The surface this binder covers is a largely hydrophobic patch of beta strands, edged by loops and helices that carry more polar side chains. It belongs to an oxidoreductase C-terminal domain-containing protein from Actinomycetes, and the binder is a 113-residue nanobody. All structures and binding changes described here come from computation, not from laboratory measurement.

Target sequence: MSSPPARGPANWSYWYDSRIQFVGVPQADEIRVVWGSVDEHRFVALYRQGDRVTGALAVNGQREIMKYRMQIGRRTSWEEALEFAAKRNAAAPASA

Starting nanobody: DVQLQASGGGSVQAGGSLRLSCVASQNILNFNVLGWYRQVPGSQRERVALISGGITLYAGSVEGRFTISRDNAKNSIYLQMNNLKPEDSAVYYCRARLEGSYWGQGTQVTVSS

Backbone model:
């Protein structure tokens, strides 16, 4: 007699990609990168439906995506979300 | 529970092409990130390509040679692999992400010089 294997082998961490995060829904009329760049594999993109921000994707942007979770839950307008992103970018240190 | 069935692997000579397919048991529109990963024995699984809405992202080593795509009607994602090199030899896994991650069982790609 054999039992089903226990859940979760000890090596889960080798298959998890913690550098990709998504909030909300991926269907979008428009998608805009608001921080970083796709070519550098380091960005946050916002996903628009109608006049609302409804999703966000981060690649290597864990800290940056956190602020958009609340906006997506509150159904923040697209323009307010872009203004928020612009203010964050302007407040960042300007050094090279 | 979500089942992913990957297929299309095989052996090819360098410079050749293969197309990988991955069929999901659920509507792929329900997933927020879909992708392909690969693994060589003794190494960590590495991201090859992802697709999320209209964004695609590729590992630098495959950019310009590989193309991820999807067919929502067939609940499938694909990886078109052109100009294959011996260093592309690996087991390729498809991945679908929603609340957690779901993985296909893998398909072997072997590229001989």
């Amino acid at each position: 007699m054999s039992s089903p294997p226990a859940r979760g082998p000890a090596n889960w961490s080798y298959w998890y990609d913690s550098r990709i995060q998504f909030v909300g829904v991926p269907q979008a009329d428009e998608i805009r990168v608001v921080w970083g760049s796709v070519d550098e594999h380091r960005f946050v993109a916002l996903y628009r439906q109608g006049d609302r921000v409804t999703g966000a994707l981060a690649v290597n942007g864990q800290r940056e995506i956190m602020k958009y979770r609340m906006q997506i839950g509150r159904r923040t307008s697209w323009e307010e979300a872009l203004e928020f992103a612009a203010k964050r970018n302007a407040a960042a240190p300007a050094s090279a | 529970d979500v089942q992913l069935q990957a297929s299309g692997g095989g052996s090819v000579q360098a410079g050749g092409s293969l197309r990988l397919s991955c069929v999901a048991s659920q509507n792929i529109l329900n997933f927020n990130v879909l992708g392909w990963y690969r693994q060589v024995p003794g190494s960590q699984r590495e991201r090859v390509a992802l697709i999320s809405g209209g964004i695609t992202l590729y590992a630098g080593s495959v950019e310009g040679r590989f193309t991820i795509s999807r067919d929502n009607a067939k609940n499938s994602i694909y990886l078109q692999m052109n100009n294959l090199k011996p260093e592309d030899s690996a087991v390729y896994y498809c991945r679908a992400r929603l609340e957690g991650s779901y993985w296909g069982q893998g398909t072997q790609v072997t590229v001989s010089s």

Numbering runs sequentially along each chain rather than by an antibody scheme. Each design is made from the incumbent, the best design so far, and its mutations are carried forward only if it takes over that role.

The predicted outcome for Asn30Asp, Thr56Pro and Arg97Gln, compared with the starting nanobody, is a large loss. Beforehand, binder Asn30 makes no steady contact, Thr56 grazes target Val38, and Arg97 in CDR3 hydrogen-bonds to the backbone of target Ile20. The variant cannot be placed reliably on the target. A shorter glutamine may miss that bond, or proline may distort CDR2, but the effects cannot be separated.

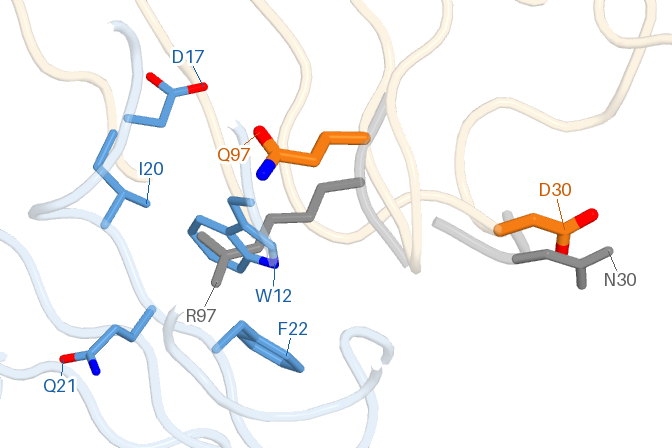
Arg97Gln and Asn30Asp near target Asp17, Ile20 and Phe22, with old side chains gray, new ones orange and target residues blue. In every panel, a dashed line is a polar contact in that particular model; the text counts only contacts that most of the models share.

The Gly53Arg and Arg95His variant is modelled as a far weaker binder than the incumbent. Binder Gly53 lies just within reach of target Pro26, Ile31 and Tyr47, while Arg95 brushes target Asp17. No dependable binding arrangement emerges afterward. Arginine may be too long for position 53, and histidine would largely give up a positive charge near the aspartate.

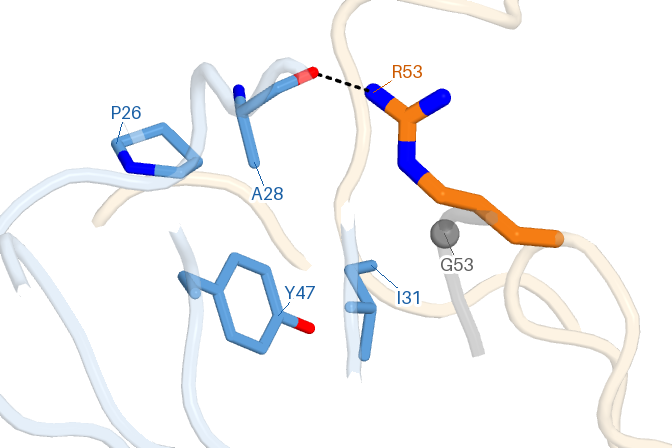
Gly53Arg beside target Pro26, Ala28, Ile31 and Tyr47.

With Asn32Arg, the nanobody is expected to bind more avidly. In CDR1, Asn32 rests against target Phe22 and Pro26; arginine keeps the Phe22 contact and exchanges the other for a hydrogen bond to the backbone of target Gly24. Its long chain plausibly lies along the ring while its tip reaches the loop. The nanobody also shifts, moving its Leu57 from target His41 onto Phe43. This design becomes the incumbent.

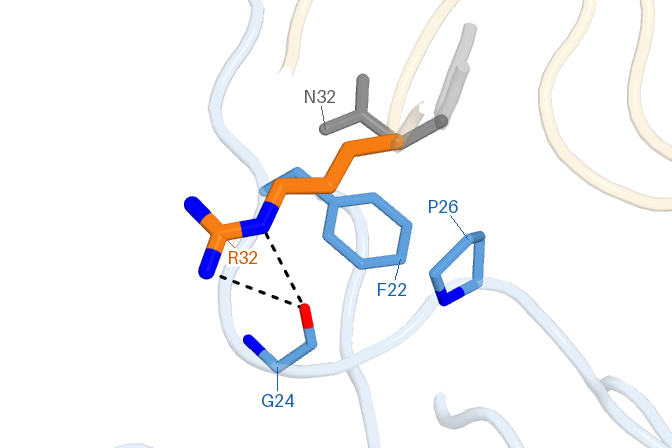
Asn32Arg with target Phe22, Gly24 and Pro26.

Following Ser52Tyr and Leu57Ser, predicted binding is sharply reduced. In CDR2, Ser52 hydrogen-bonds to target Tyr47 through both backbone and side chain, and binder Leu57 sits against target Phe43 and Val59. The variant's placement is too uncertain to assign contacts. Tyrosine probably crowds a close polar pairing, while serine offers little to a hydrophobic surface.

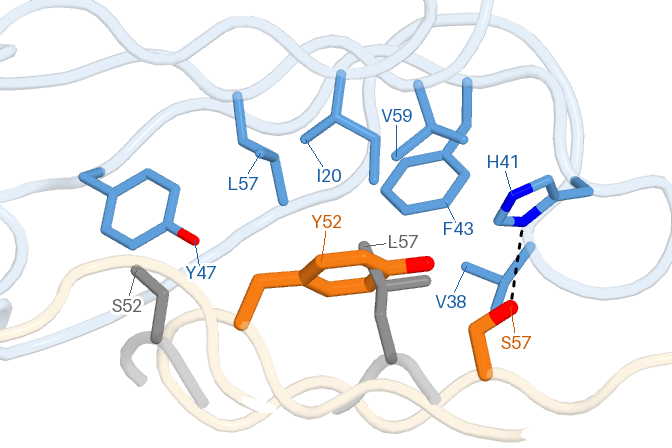
Ser52Tyr and Leu57Ser near target Phe43, Tyr47 and Val59.

In computed binding, the Leu29Ile, Val33Ile and Leu50Ile variant is improved. Position 29 keeps its backbone hydrogen bond to target Gln27, and position 50 stays against target Ile20. Position 33 retains target Phe22 but trades Ile20 for target Leu57. Elsewhere, binder Asn30 gains a hydrogen bond to Gln27, and Ser52 meets target Leu57. Reshaping these hydrophobic side chains seems to refine the fit, though none can take sole credit. All three pass into the new incumbent.

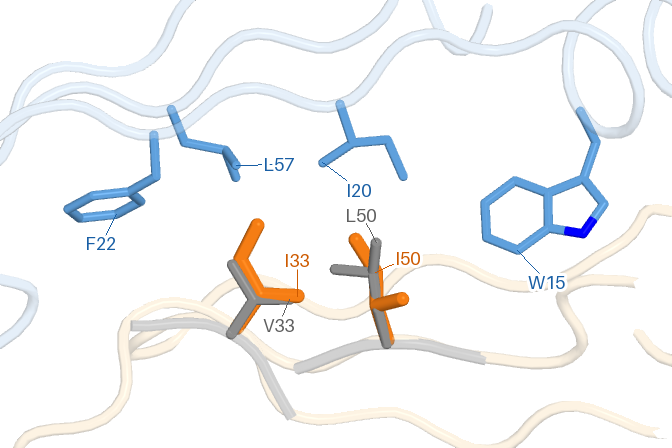
Val33Ile and Leu50Ile near target Ile20, Phe22 and Leu57, with the old binder overlaid on the new pose.

For Ile29Glu and Gly54Asn, the predicted strength of binding stays about the same. Glu29 preserves the bond to target Gln27, understandably, since it uses the binder's backbone. Asn54, like glycine, only skims target Ile31. Binder Ser52 loses contact with target Leu57, and binder Glu63 approaches the similarly charged target Asp39, without evident net cost. The incumbent stays.

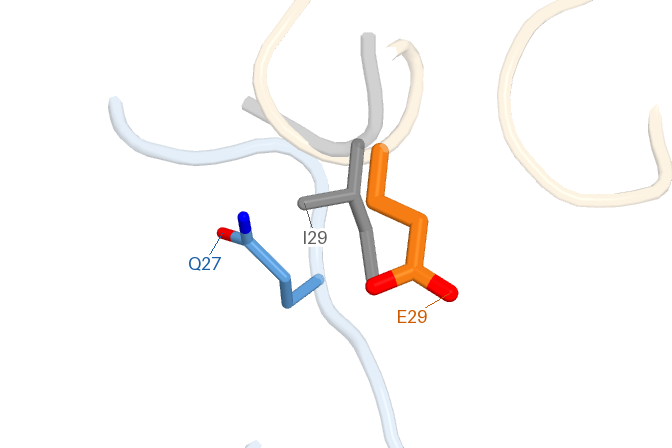
Ile29Glu beside target Gln27.

Against the incumbent, Gly54Glu, Thr56Ala and Arg97Leu bring a large predicted loss. Positions 54 and 56 remain in marginal contact with target Ile31 and Val38, respectively. Leucine at 97 cannot replace arginine's hydrogen bond to the target Ile20 backbone and merely grazes target Ser13. Binder Ile33 also leaves target Phe22, although Ile29 settles against target Gln27. The missing hydrogen bond is a likely contributor, but it is not isolated here.

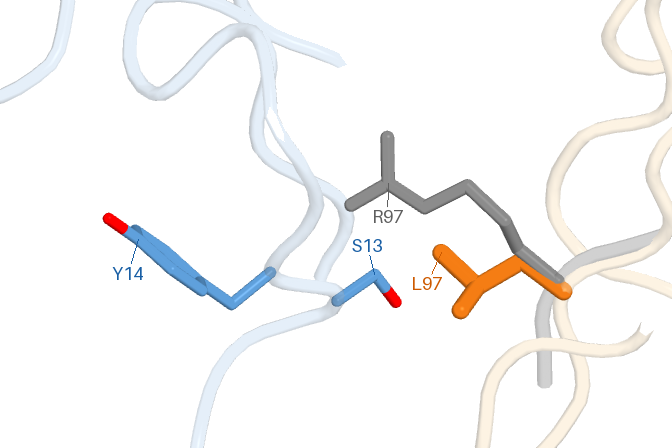
Arg97Leu near target Ser13 and Tyr14, with the old binder overlaid on the new pose.

The design carrying Leu57Asp and Tyr58Phe is computed to be much the weaker binder. In the incumbent, binder Leu57 covers target Phe43 and Val59, and the backbone of Tyr58 hydrogen-bonds to target His41. The variant finds no convincing position. Burying a carboxylate against hydrophobic residues is probably costly, and losing the tyrosine hydroxyl may also matter.

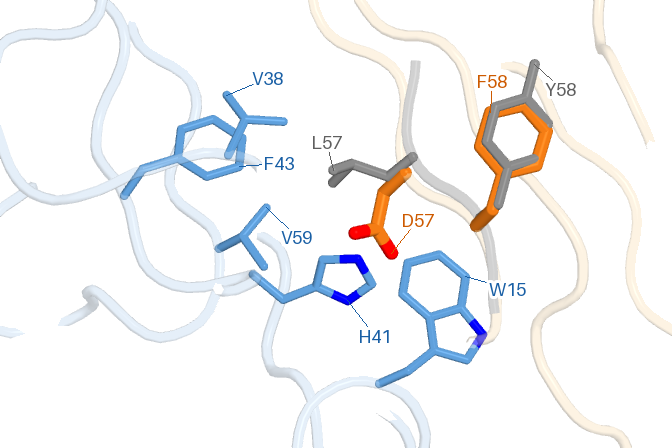
Leu57Asp and Tyr58Phe, overlaid on the earlier pose, near target His41, Phe43 and Val59.

With Asn30Asp and Arg32His, the nanobody is predicted to bind less avidly. Position 30 goes from a hydrogen bond with target Gln27 to a glancing contact, while binder Ile29 gains packing there. His32 keeps both of arginine's interactions, with target Phe22 and the Gly24 backbone. These contacts do not settle which mutation is responsible, since similar contacts need not be equally favorable.

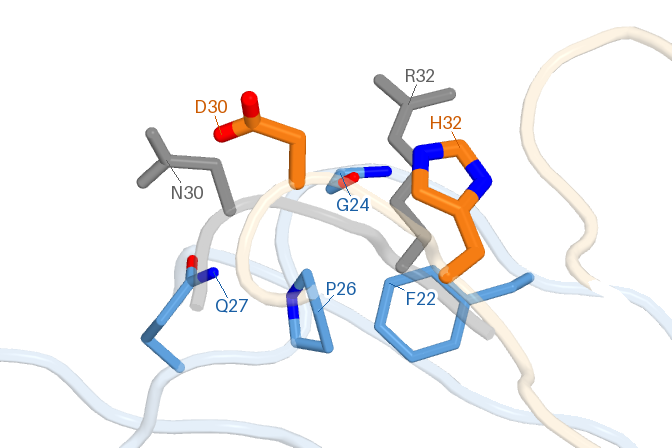
Arg32His and Asn30Asp with target Phe22, Gly24, Pro26 and Gln27.

After Thr56Gly, Tyr58His and Arg97Leu, modelled binding is greatly reduced. The original residues respectively brush target Val38, bond to target His41 and bond to the target Ile20 backbone; their replacements cannot be located with confidence. Leucine again removes a hydrogen-bond donor, and glycine may loosen CDR2, but any of the three could contribute.

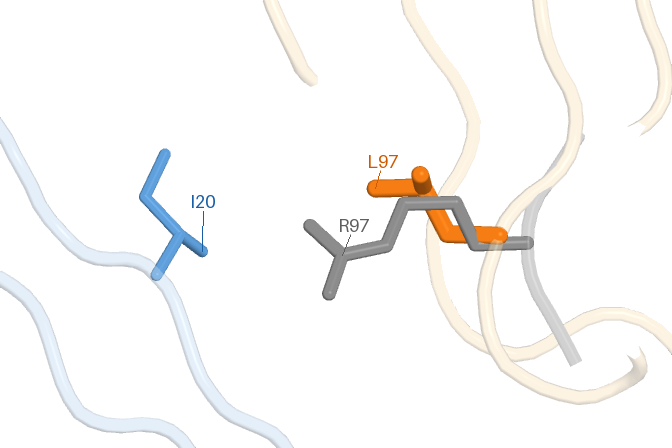
Arg97Leu, overlaid on the earlier pose, beside target Ile20.

The Ile29Arg, Phe31Leu and Leu57Ala variant is severely impaired in predicted binding. Arg29 keeps the backbone bond to target Gln27, and position 31 still only skims target Pro26. Alanine at binder position 57 reaches target Phe43 but no longer Val59, and binder Glu63 again nears target Asp39. Poorer hydrophobic coverage is a reasonable explanation, consistent with the serine and aspartate designs at 57.

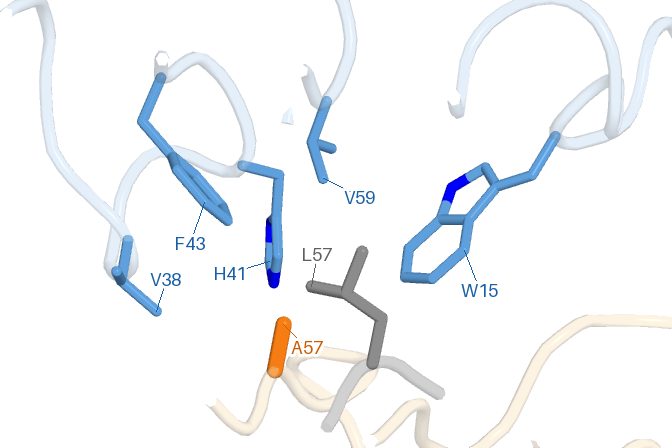
Leu57Ala near target His41, Phe43 and Val59.

For Gly53Asn and Gly54Ser, the computed strength of binding grows. Where glycine made only faint contact, Asn53 hydrogen-bonds to the backbone of target Pro26 and nestles against target Ile31 and Tyr47. Ser54 remains at the fringe of Ile31, and binder Ser52 loses its contact with target Leu57. The contacts point to Asn53, which may fill a space too small for arginine, although it is not tested alone. Both mutations enter the incumbent.

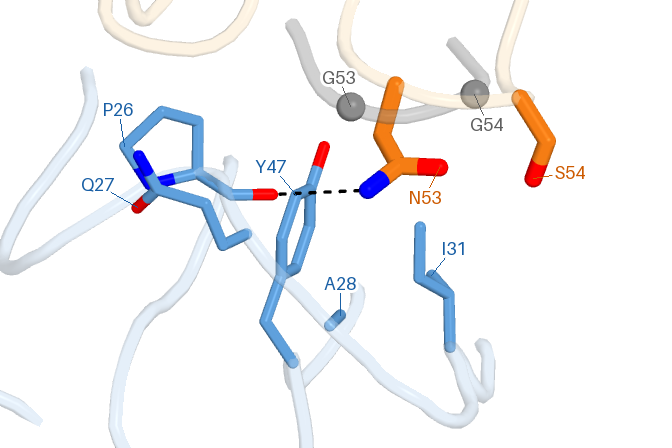
Gly53Asn and Gly54Ser near target Pro26, Ile31 and Tyr47.

The predicted result of Tyr58Asp alone is a large loss. Tyr58 bonds to target His41 through its backbone, which aspartate also has, yet the variant has no reliable placement. The contacts do not explain this. The ring may support the nanobody's local structure, or a negative charge may be unwelcome here.

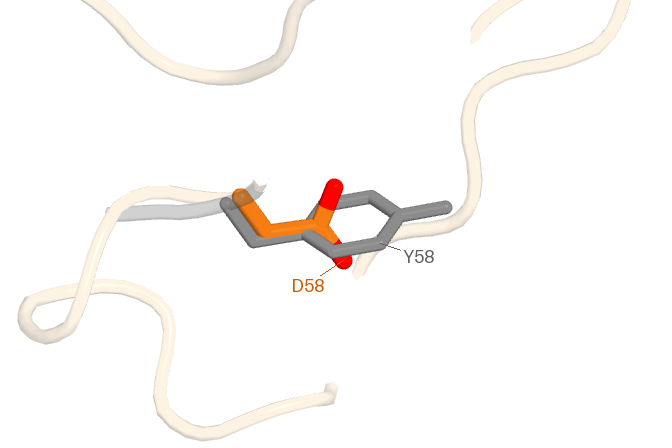
Tyr58Asp, overlaid on the earlier pose, with no target residue near enough to draw.

The Asn30Asp variant is modelled as neither clearly stronger nor weaker than the incumbent. Aspartate can accept hydrogen bonds as asparagine does, and it keeps the one to target Gln27. This hints that the accompanying mutations drove the earlier losses involving Asn30Asp, though those designs had different backgrounds. The mutation is not retained.

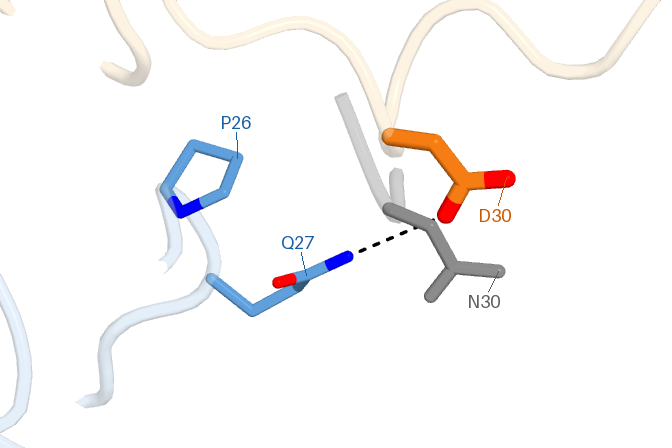
Asn30Asp beside target Pro26 and Gln27.

With Ile28Val, the nanobody is expected to bind much as before. Neither side chain at this CDR1 position makes steady contact with the target, which probably explains the indifference. Binder Leu57 loses a contact with target His41 at no apparent cost, and the incumbent stands.

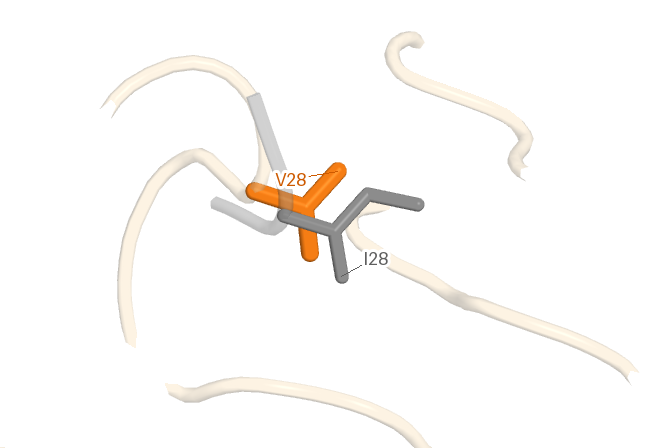
Ile28Val, with no target residue near enough to draw.

Following Asn30Tyr, Arg32Lys and Arg97Pro, predicted binding is reduced. Tyr30 leans on target Gln27 instead of hydrogen-bonding to it. Lys32 lies against target Phe22 and Pro26 but lacks the bond to the Gly24 backbone, and Pro97 gives up the target Ile20 bond without any steady replacement. Each mutation removes a hydrogen bond, so the cost may be shared.

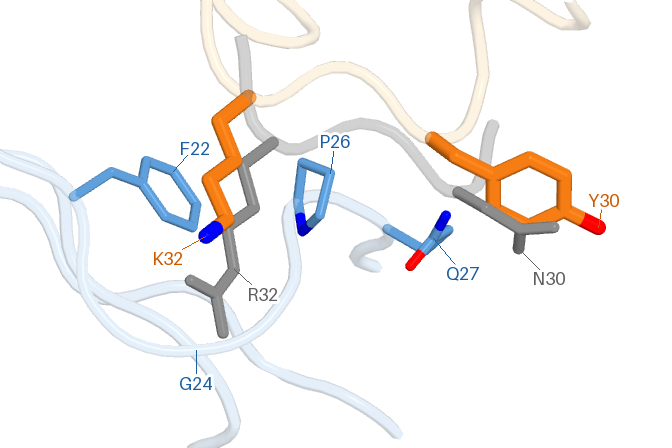
Arg32Lys and Asn30Tyr with target Phe22, Gly24, Pro26 and Gln27.

The best design overall carries Leu29Ile, Asn32Arg, Val33Ile, Leu50Ile, Gly53Asn and Gly54Ser. It is predicted to bind far better than the starting nanobody, with a confidently modelled interface.

Final sequence: DVQLQASGGGSVQAGGSLRLSCVASQNIINFRILGWYRQVPGSQRERVAIISNSITLYAGSVEGRFTISRDNAKNSIYLQMNNLKPEDSAVYYCRARLEGSYWGQGTQVTVSS

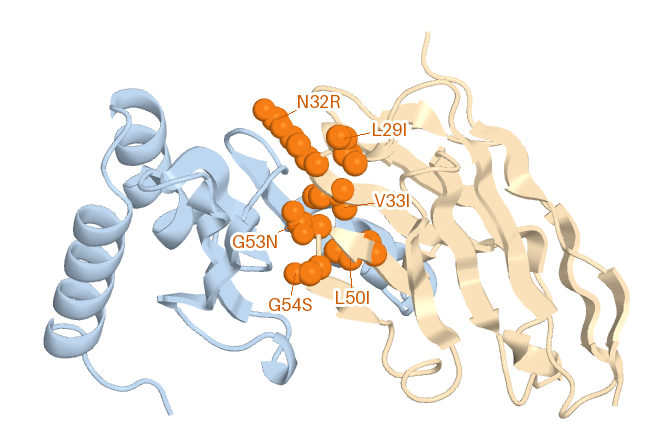
The final complex, with the target pale blue, the binder pale orange and side chains that differ from the start as orange spheres.

For this target, the predictions favor hydrophobic cover over the strands. Binder Ile33 and Ile50 meet target Ile20, binder Ile55 meets target Ile31, Phe43 and Leu57, and binder Leu57 spans target Phe43 and Val59. Around that core, they favor polar side chains that reach the target's backbone: Arg32 to Gly24, Asn53 to Pro26 and Arg97 to Ile20. Of these, only Arg32 is supported by a single mutation. The small binder Ser52 pairs with target Tyr47, while binder Tyr37 and Arg95 give target Asp17 a hydrogen bond and a salt bridge.

Binder positions 28, 29, 30 and 54 appear to tolerate some variation. The predictions argue most directly against aspartate in place of Tyr58. With less certainty, because the mutations come in groups, they also argue against small or charged residues at 57, bulky ones at 52 or 53, and replacing the arginine at 32, 95 or 97.